Editing an antibody Fv against a DUF3757 domain-containing protein

The target is a DUF3757 domain-containing protein from Candidatus Fukatsuia.

Target sequence: MKVSHALFMIVSYMSVTSSWAIDGSCPPSSQITKQCNDKECTYTATYPPEGLGWTSARQRKENLDNSRPELNFKEAIILIDKKVAPFVCVYSSAGYDNKDLRLLVSSPVKSTVNKDSNHWKENKQLNRWSCVDSDPASCVFEYSQ

Starting Fv, with VH and VL each numbered sequentially: VH: QVQLVQSGAEVKKPGASVKVSCKASGYTFTDHAISWVRQAPGQGLEWMGVIVLEDDTEYAQKLQGRVTMTTDTSTSTAYMELRSLRSDDTAVYYCARYYGTSFDVWGQGTTVTVSS VL: DIQMTQSPSSLSASVGDRVTITCRASEDVMFFLSWYQQKPGKAPKLLIYAADALETGVPSRFSGSGSGTDFTLTISSLQPEDFATYYCQQTYSPFTFGQGTKLEIK

Computed backbone of the complex, before any changes:
Amino acid sequence: MKVSHALFMIVSYMSVTSSWAIDGSCPPSSQITKQCNDKECTYTATYPPEGLGWTSARQRKENLDNSRPELNFKEAIILIDKKVAPFVCVYSSAGYDNKDLRLLVSSPVKSTVNKDSNHWKENKQLNRWSCVDSDPASCVFEYSQ
Amino acid sequence: QVQLVQSGAEVKKPGASVKVSCKASGYTFTDHAISWVRQAPGQGLEWMGVIVLEDDTEYAQKLQGRVTMTTDTSTSTAYMELRSLRSDDTAVYYCARYYGTSFDVWGQGTTVTVSS
Amino acid sequence: DIQMTQSPSSLSASVGDRVTITCRASEDVMFFLSWYQQKPGKAPKLLIYAADALETGVPSRFSGSGSGTDFTLTISSLQPEDFATYYCQQTYSPFTFGQGTKLEIK
């Protein structure tokens, strides 16, 4: 059988795939989905990057104002040396009783790489990096699985 | 629905080892870390350590060197082994799932008694 | 190590009372603060996560507040079933519990 371009690409990807760092950012507000059952709602996203799970704290429906659904990105936080939930994405929400909505990575991931951006500010005393911006794409982080 | 079921009670002599199992069901096991917590009779909760995936562990400082935490993803089971047991290791041992920022689901507890 | 100090260590209160338990972290833990209820012979039960969010099935008389280093659990109208020991826990780095607060109902 003659080797097709697809077979070469598959073999090449399998040969080149490595454990090196992947770039990510907090989900844009348009990619955040509200999921509810009878009593509570959770905000989730699977973007970006593909396959990375983002999940909020559970919210009781009585505490939500569905007439004000807007989420506006405020800040990304990277916790240094924390082995679980190393990334926190903060959004302002009028429909969440004017409290900030926080999305966390729910899958076990490791953050062992430095941020290469002037948008990040290190707080050495609090063992974290913070990126305050209205656009989550400005807050690029690196991770590995 | 989400459940952590632990192995049964153990009675051990000082110097022995104990290995407690914690079988998870009702969720994708590899999506969340497992932590271990113990409670001596009449005392508070003491965090022992956490395992992320199969081999990424962090242990409480006072237990470093005596504790090993492992997982078997094929059976959705976490294990905690405590070696060189002393009488003050007598406690109820809990496993708990780390979800978001907290331990949202706990096992029923395993009583380990260390007596001479 | 981040030390978690609860206050008070124990208290007695009557049904219908408002009860407040405080928790102080030795370092800033942001919102990585949880509250657990434990009844004798039972595993702990999550009440509050992320400092102020109610866990599923927890009555609305329970509330959490605070961020950073100072946190409060409030029971707005104490019920007989609230007799228990309460623990705070930080999960910022590494996870540690407060010493507990035993709540006895008069």

All structures and binding effects described here are computed, not measured.

The first candidate changes VH valine 52 to tyrosine, VH aspartate 56 to serine and VL phenylalanine 95 to tyrosine. The model predicts greatly improved binding over the start. In CDR-H2, Val52 lay against target Lys83 and Pro108, while Tyr52 meets Lys83 and Val84, where its ring may cover more nonpolar surface. Ser56 gives up a salt bridge to target Lys83, and VL Tyr95 has no lasting contact. The tyrosine at VH 52 is a plausible contributor, though no edit is tested alone. All three carry forward into the current lead.

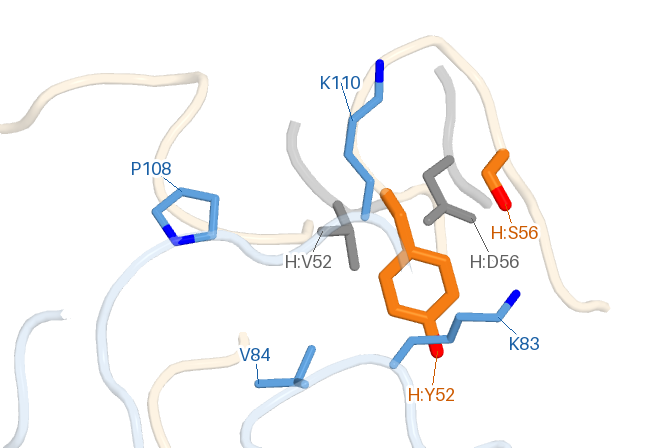
VH valine 52 to tyrosine and aspartate 56 to serine near target Lys83, Val84, Pro108 and Lys110, with old side chains gray, new ones orange and target residues blue. The close-ups each come from a single predicted structure, whose polar contacts are dashed; only those that persist from model to model count as bonds in the text.

Changing VH tyrosine 52 to phenylalanine and VL threonine 56 to arginine sharply weakens predicted binding relative to the current lead. No reliable bound structure emerges. The VH edit removes only a hydroxyl. In CDR-L2, Thr56 hydrogen-bonded to target Glu40 and Arg58, and an arginine there might repel Arg58.

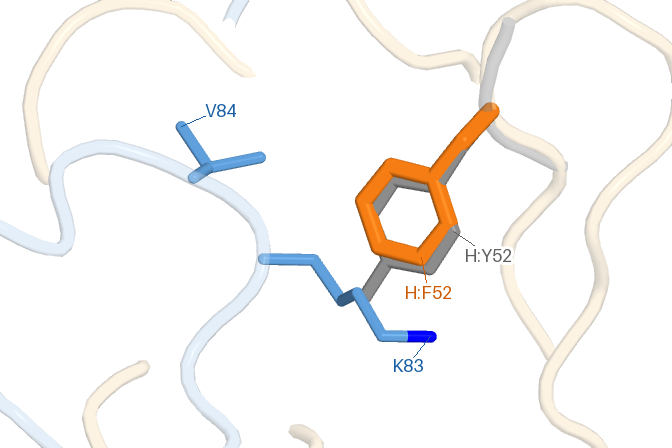
VH tyrosine 52 to phenylalanine, overlaid on the lead's pose beside target Lys83 and Val84.

The next candidate carries VH serine 56 to tyrosine, VL phenylalanine 32 to tyrosine and VL alanine 53 to methionine; its predicted binding is greatly diminished. The model cannot place it with confidence. Phe32, in CDR-L1, rested against target Leu79 and Lys82, where an added hydroxyl may be hard to accommodate. The other edits add bulk where small residues only grazed the target.

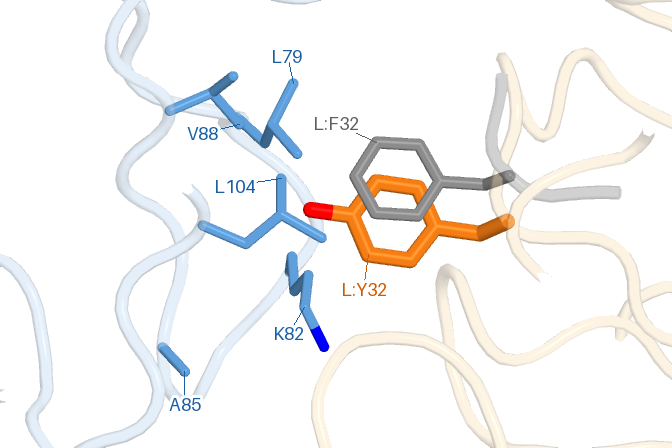
VL phenylalanine 32 to tyrosine among target Leu79, Lys82, Ala85, Val88 and Leu104.

With VH tyrosine 98 changed to leucine and VL phenylalanines 31 and 32 both to glutamine, much predicted affinity is lost. The binding geometry becomes uncertain. Tyr98, in CDR-H3, hydrogen-bonded to target Lys82, which a leucine side chain cannot do. The phenylalanines covered a largely hydrophobic patch including target Leu79, Val88 and Leu104, probably a poor home for polar amides.

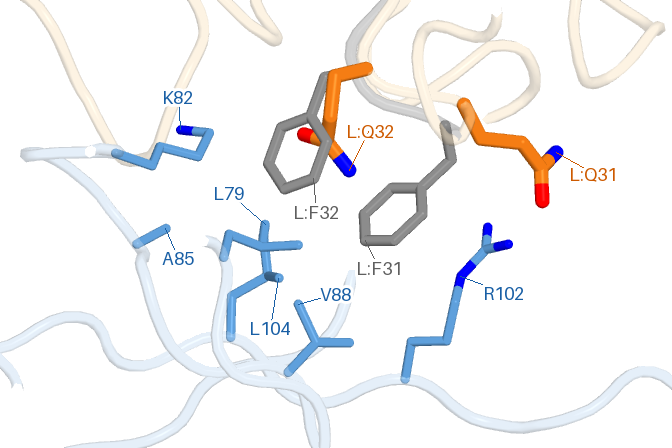
VL phenylalanines 31 and 32 to glutamine, overlaid on the lead's pose near target Leu79, Val88, Arg102 and Leu104.

After VH leucine 53 to aspartate and VH glycine 100 to leucine, predicted binding improves greatly. Gly100, in CDR-H3, only skimmed the target. Leu100 settles against target Thr55 and Leu104 and makes a backbone hydrogen bond with Ser106. Meanwhile VH 53 trades its contact with target Pro108 for a faint approach to Lys110. Filling space beside Leu104 seems the likelier source of the gain, though the edits are not separated. Both carry forward, and this candidate becomes the current lead.

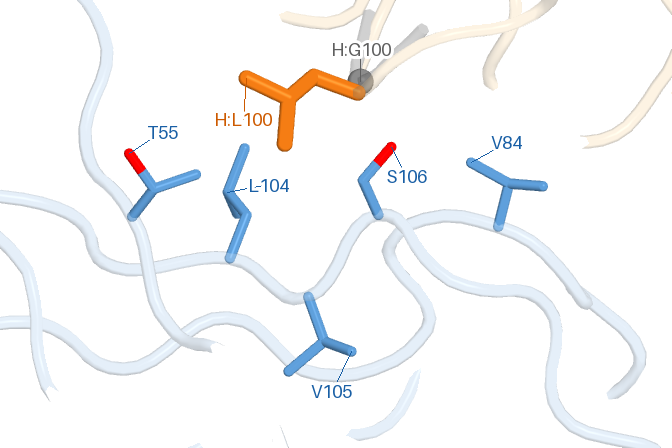
VH glycine 100 to leucine near target Thr55, Val84, Leu104, Val105 and Ser106.

For VH tyrosine 52 to tryptophan, VH leucine 100 to glutamine and VL aspartate 52 to valine, predicted binding moves steeply downward from this lead. No dependable complex is modelled. Glutamine puts a polar group where leucine met target Leu104, valine cannot keep the salt bridge from VL Asp52 to target Lys99, and tryptophan may fit poorly beside target Lys83 and Val84.

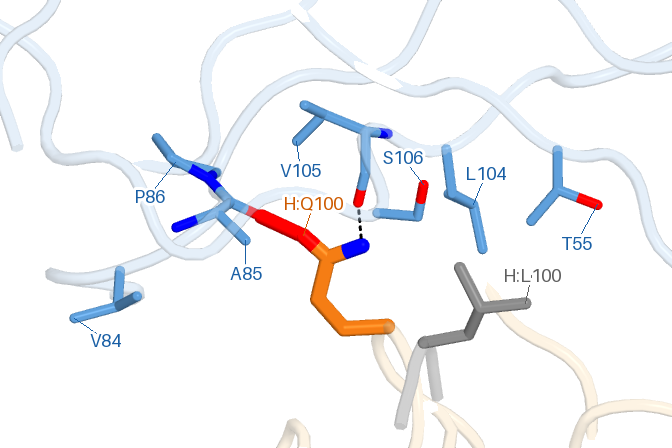
VH leucine 100 to glutamine near target Thr55, Val84, Leu104 and Ser106.

For VH tyrosine 52 to aspartate, VL aspartate 52 to asparagine and VL tyrosine 92 to tryptophan, the model predicts severely impaired binding. It finds no convincing placement. VH 52 loses its ring and VL 52 the charge that paired with target Lys99. In CDR-L3, Tyr92 touched target Leu79 and hydrogen-bonded to Arg128 and the Leu126 backbone, an arrangement that a larger ring without a hydroxyl may not reproduce.

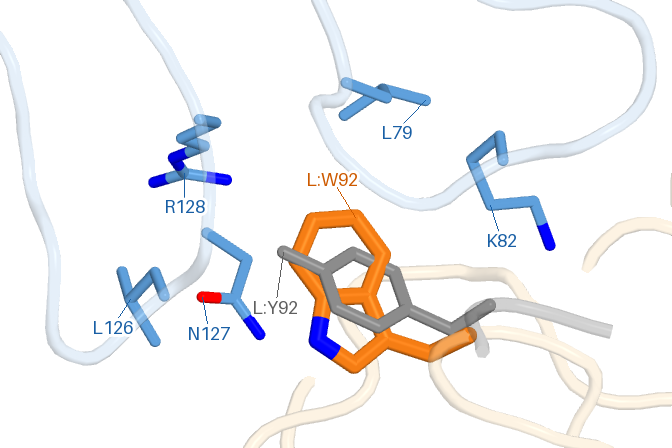
VL tyrosine 92 to tryptophan near target Leu79, Lys82, Leu126, Asn127 and Arg128.

Changing VL phenylalanine 32 to methionine, VL alanine 53 to aspartate and VL glutamate 55 to arginine strongly weakens predicted binding. Phe32 reached target Leu79, Lys82, Ala85 and Val88, but Met32 keeps only Leu79. Arg55 exchanges a salt bridge with target Arg58 for a backbone hydrogen bond with Arg60. Asp53 gains a salt bridge to target Lys99, apparently too little to offset the losses.

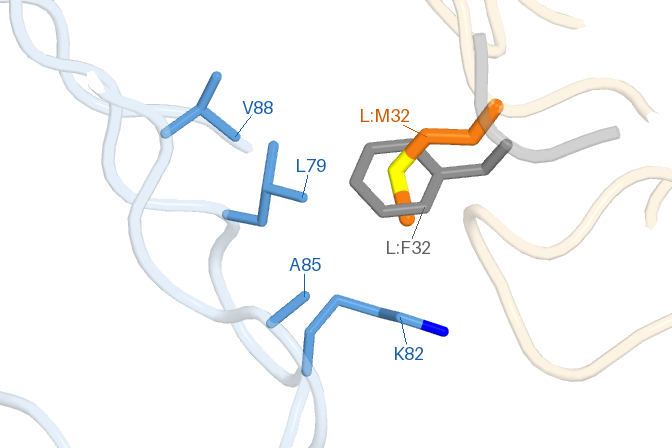
VL phenylalanine 32 to methionine beside target Leu79, Lys82, Ala85 and Val88.

In the candidate with VL phenylalanine 31 to tyrosine and VL leucine 54 to lysine, predicted binding is much diminished. Tyr31 still meets target Val88 and Arg102 but no longer Leu104. Lys54 stays against target Arg60, as the leucine did, but brings like charges together. Lost hydrophobic contact and repulsion could both contribute.

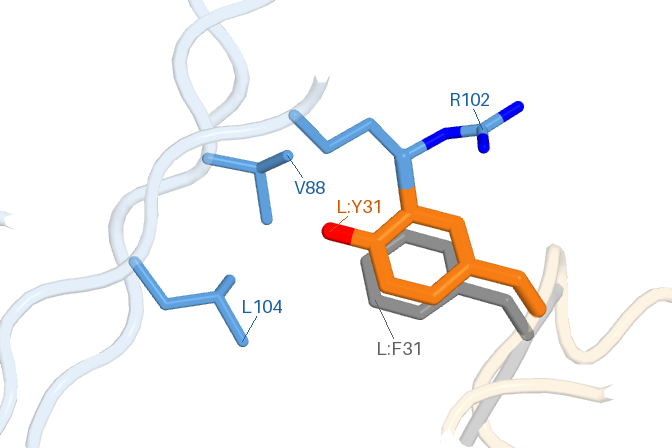
VL phenylalanine 31 to tyrosine beside target Val88, Arg102 and Leu104.

As a result of VH histidine 32 to glutamate, VH tyrosine 52 to phenylalanine and VH tyrosine 98 to lysine, predicted affinity drops heavily. Glu32 is marginal to the interface, like the histidine. Phe52 retains target Pro108 but lets go of Lys83 and Val84. Lys98 loses both the hydrogen bond to target Lys82 and the contact with Val84, perhaps because its charge is unwelcome beside Lys82.

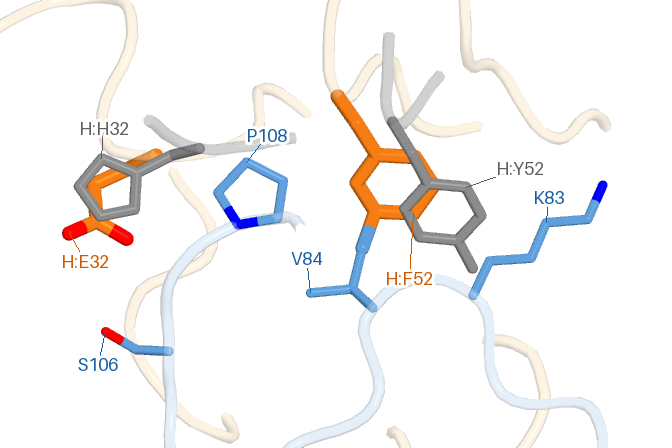
VH tyrosine 52 to phenylalanine and histidine 32 to glutamate near target Lys83, Val84, Ser106 and Pro108.

Following VH glutamate 54 to lysine, VH serine 56 to isoleucine and VH leucine 100 to valine, predicted binding deteriorates sharply. Position 54 has no stable contact either way, and Ile56 adds contact with target Lys83, Val109 and Lys110. Val100, however, only brushes target Thr55 and Leu104 and loses the hydrogen bond with Ser106, from which VH Tyr99 also separates. Valine may be too short to anchor this loop.

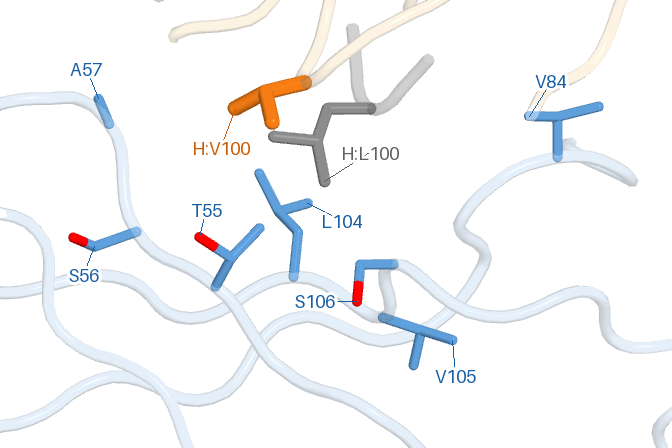
VH leucine 100 to valine near target Thr55, Ser56, Ala57, Leu104 and Ser106.

With VH histidine 32 to tryptophan, VH tyrosine 52 to glutamate and VL phenylalanine 31 to tryptophan, the predicted trend in binding is strongly downward. VL Trp31 keeps the phenylalanine's partners, and VH Trp32 takes up contact with target Ser106 while VH Tyr99 loses it. VH Glu52 holds target Pro108 but leaves Lys83 and Val84, forming no salt bridge with the lysine. This suggests that covering that surface matters more than offering an opposite charge.

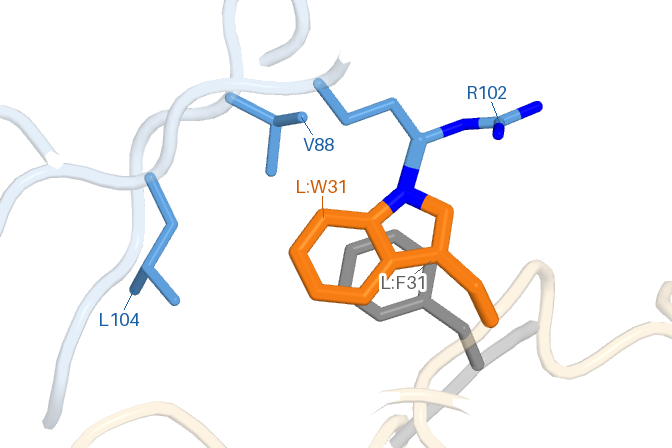
VL phenylalanine 31 to tryptophan beside target Val88, Arg102 and Leu104.

The model's result for VH aspartate 31 to tyrosine, VL aspartate 28 to proline and VL threonine 56 to leucine is impaired binding, by a clear but more moderate margin. VH 31 stays peripheral despite its new ring. Pro28 keeps contact with target Leu126 but loses the salt bridge to Arg128, and VL Tyr92 loses its hydrogen bond to that arginine. Leu56 drops the hydrogen bond to target Arg58. The arginines appear to favor polar partners here.

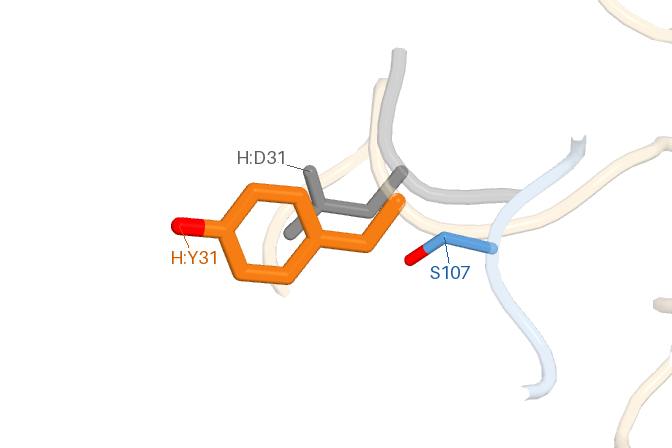
VH aspartate 31 to tyrosine beside target Ser107.

Changing VL methionine 30 to tyrosine and VL tyrosine 49 to glycine greatly weakens predicted binding. Tyr30 keeps target Arg128 and adds Ile77. But Tyr49, a framework residue, lay against target Ala57 and hydrogen-bonded to both the backbone and side chain of Arg58, and glycine does none of this. Contacts from VH Tyr98, VH Tyr99 and VL Thr91 also lapse, suggesting a wider loosening.

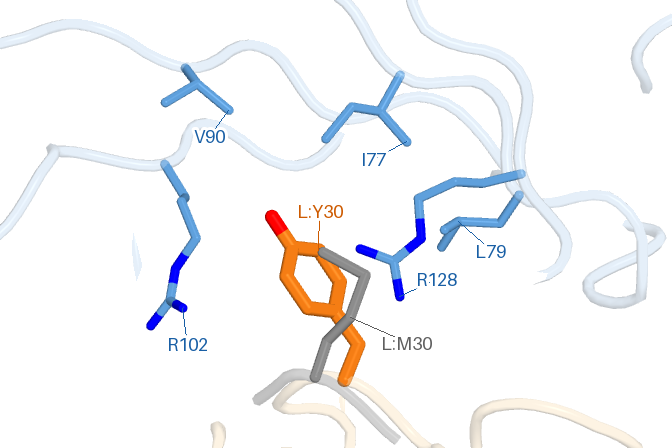
VL methionine 30 to tyrosine near target Ile77, Leu79, Val90, Arg102 and Arg128.

Another candidate combines VH tyrosine 98 to arginine with VL threonine 91 to glycine; predicted binding is heavily diminished. Its placement is unreliable. Both original residues hydrogen-bonded to target Lys82, Thr91 through backbone. Arginine could repel that lysine, and glycine may make CDR-L3 too flexible to hold it.

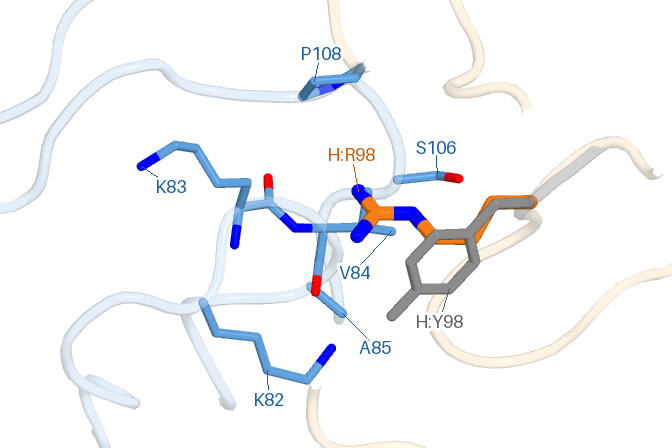
VH tyrosine 98 to arginine, overlaid on the lead's pose near target Lys82, Lys83, Val84 and Ala85.

With VH serine 56 to proline, VH tyrosine 98 to leucine and VL tyrosine 49 to arginine, a large share of predicted affinity is lost. The model settles on no trustworthy complex. Leucine again removes the hydroxyl from beside target Lys82, and arginine replaces a hydrogen-bond partner of target Arg58 with a like charge. Proline may also distort CDR-H2.

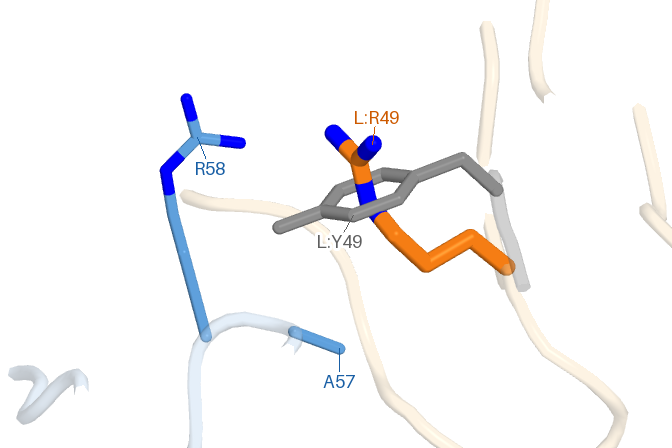
VL tyrosine 49 to arginine beside target Ala57 and Arg58.

After VH tyrosine 52 to tryptophan and VL phenylalanine 32 to isoleucine, predicted binding deteriorates greatly. Trp52 touches target Pro108 but not Lys83 or Val84, and Ile32 keeps only a faint contact with target Leu79. Both replacements are hydrophobic, so shape seems to matter as well as greasiness.

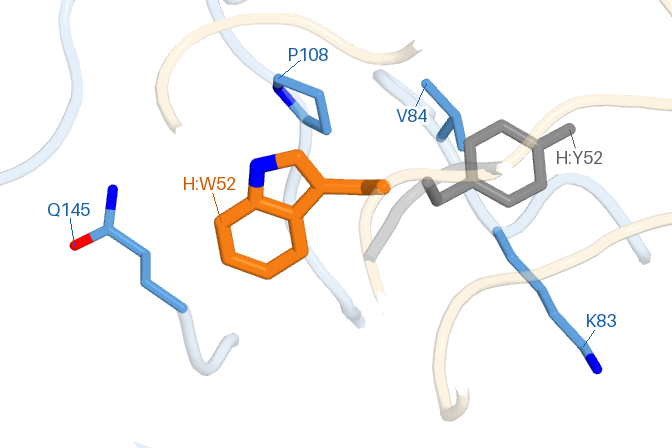
VH tyrosine 52 to tryptophan near target Lys83, Val84, Pro108 and Gln145.

The best design overall is the fifth candidate, with a confidently modelled interface and predicted binding far better than the start. It carries VH Tyr52, Asp53, Ser56 and Leu100, and VL Tyr95.

Its sequence: VH: QVQLVQSGAEVKKPGASVKVSCKASGYTFTDHAISWVRQAPGQGLEWMGVIYDEDSTEYAQKLQGRVTMTTDTSTSTAYMELRSLRSDDTAVYYCARYYLTSFDVWGQGTTVTVSS VL: DIQMTQSPSSLSASVGDRVTITCRASEDVMFFLSWYQQKPGKAPKLLIYAADALETGVPSRFSGSGSGTDFTLTISSLQPEDFATYYCQQTYSPYTFGQGTKLEIK

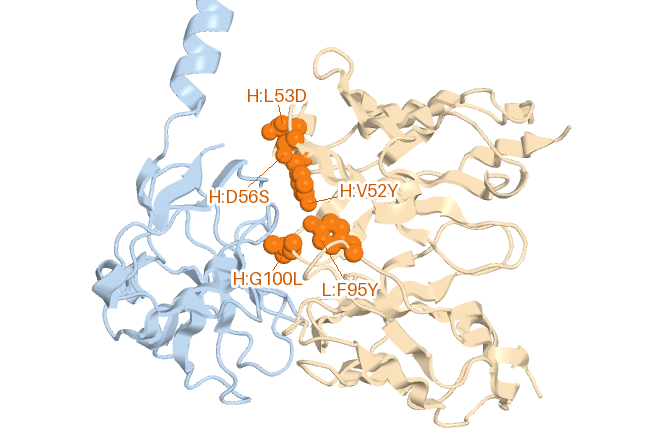
The whole final complex, with the target pale blue, the binder pale orange and side chains that differ from the start as orange spheres.

Since every candidate combines edits, the preferences at single positions are inferences. The predictions favor well-fitted nonpolar side chains on the target patch around Leu79, Val88 and Leu104: phenylalanines at VL 31 and 32, and leucine at VH 100. They favor tyrosine at VH 52 over target Lys83, Val84 and Pro108, and tyrosines that both cover surface and hydrogen-bond at VH 98, VL 49 and VL 92, facing target Lys82, Arg58 and Arg128 respectively.

The target's basic residues are best met by acidic or polar partners: VL Asp28 for Arg128, VL Asp52 for Lys99, VL Glu55 and Thr56 for Arg58, and the VL Thr91 backbone for Lys82. Not every salt bridge is needed, as the one from VH Asp56 is given up in a much better ranked design. The predictions argue against positive charge near target Lys82, Arg58 or Arg60, against polar or shorter side chains on the hydrophobic patch, and against assuming that one aromatic ring can stand in for another.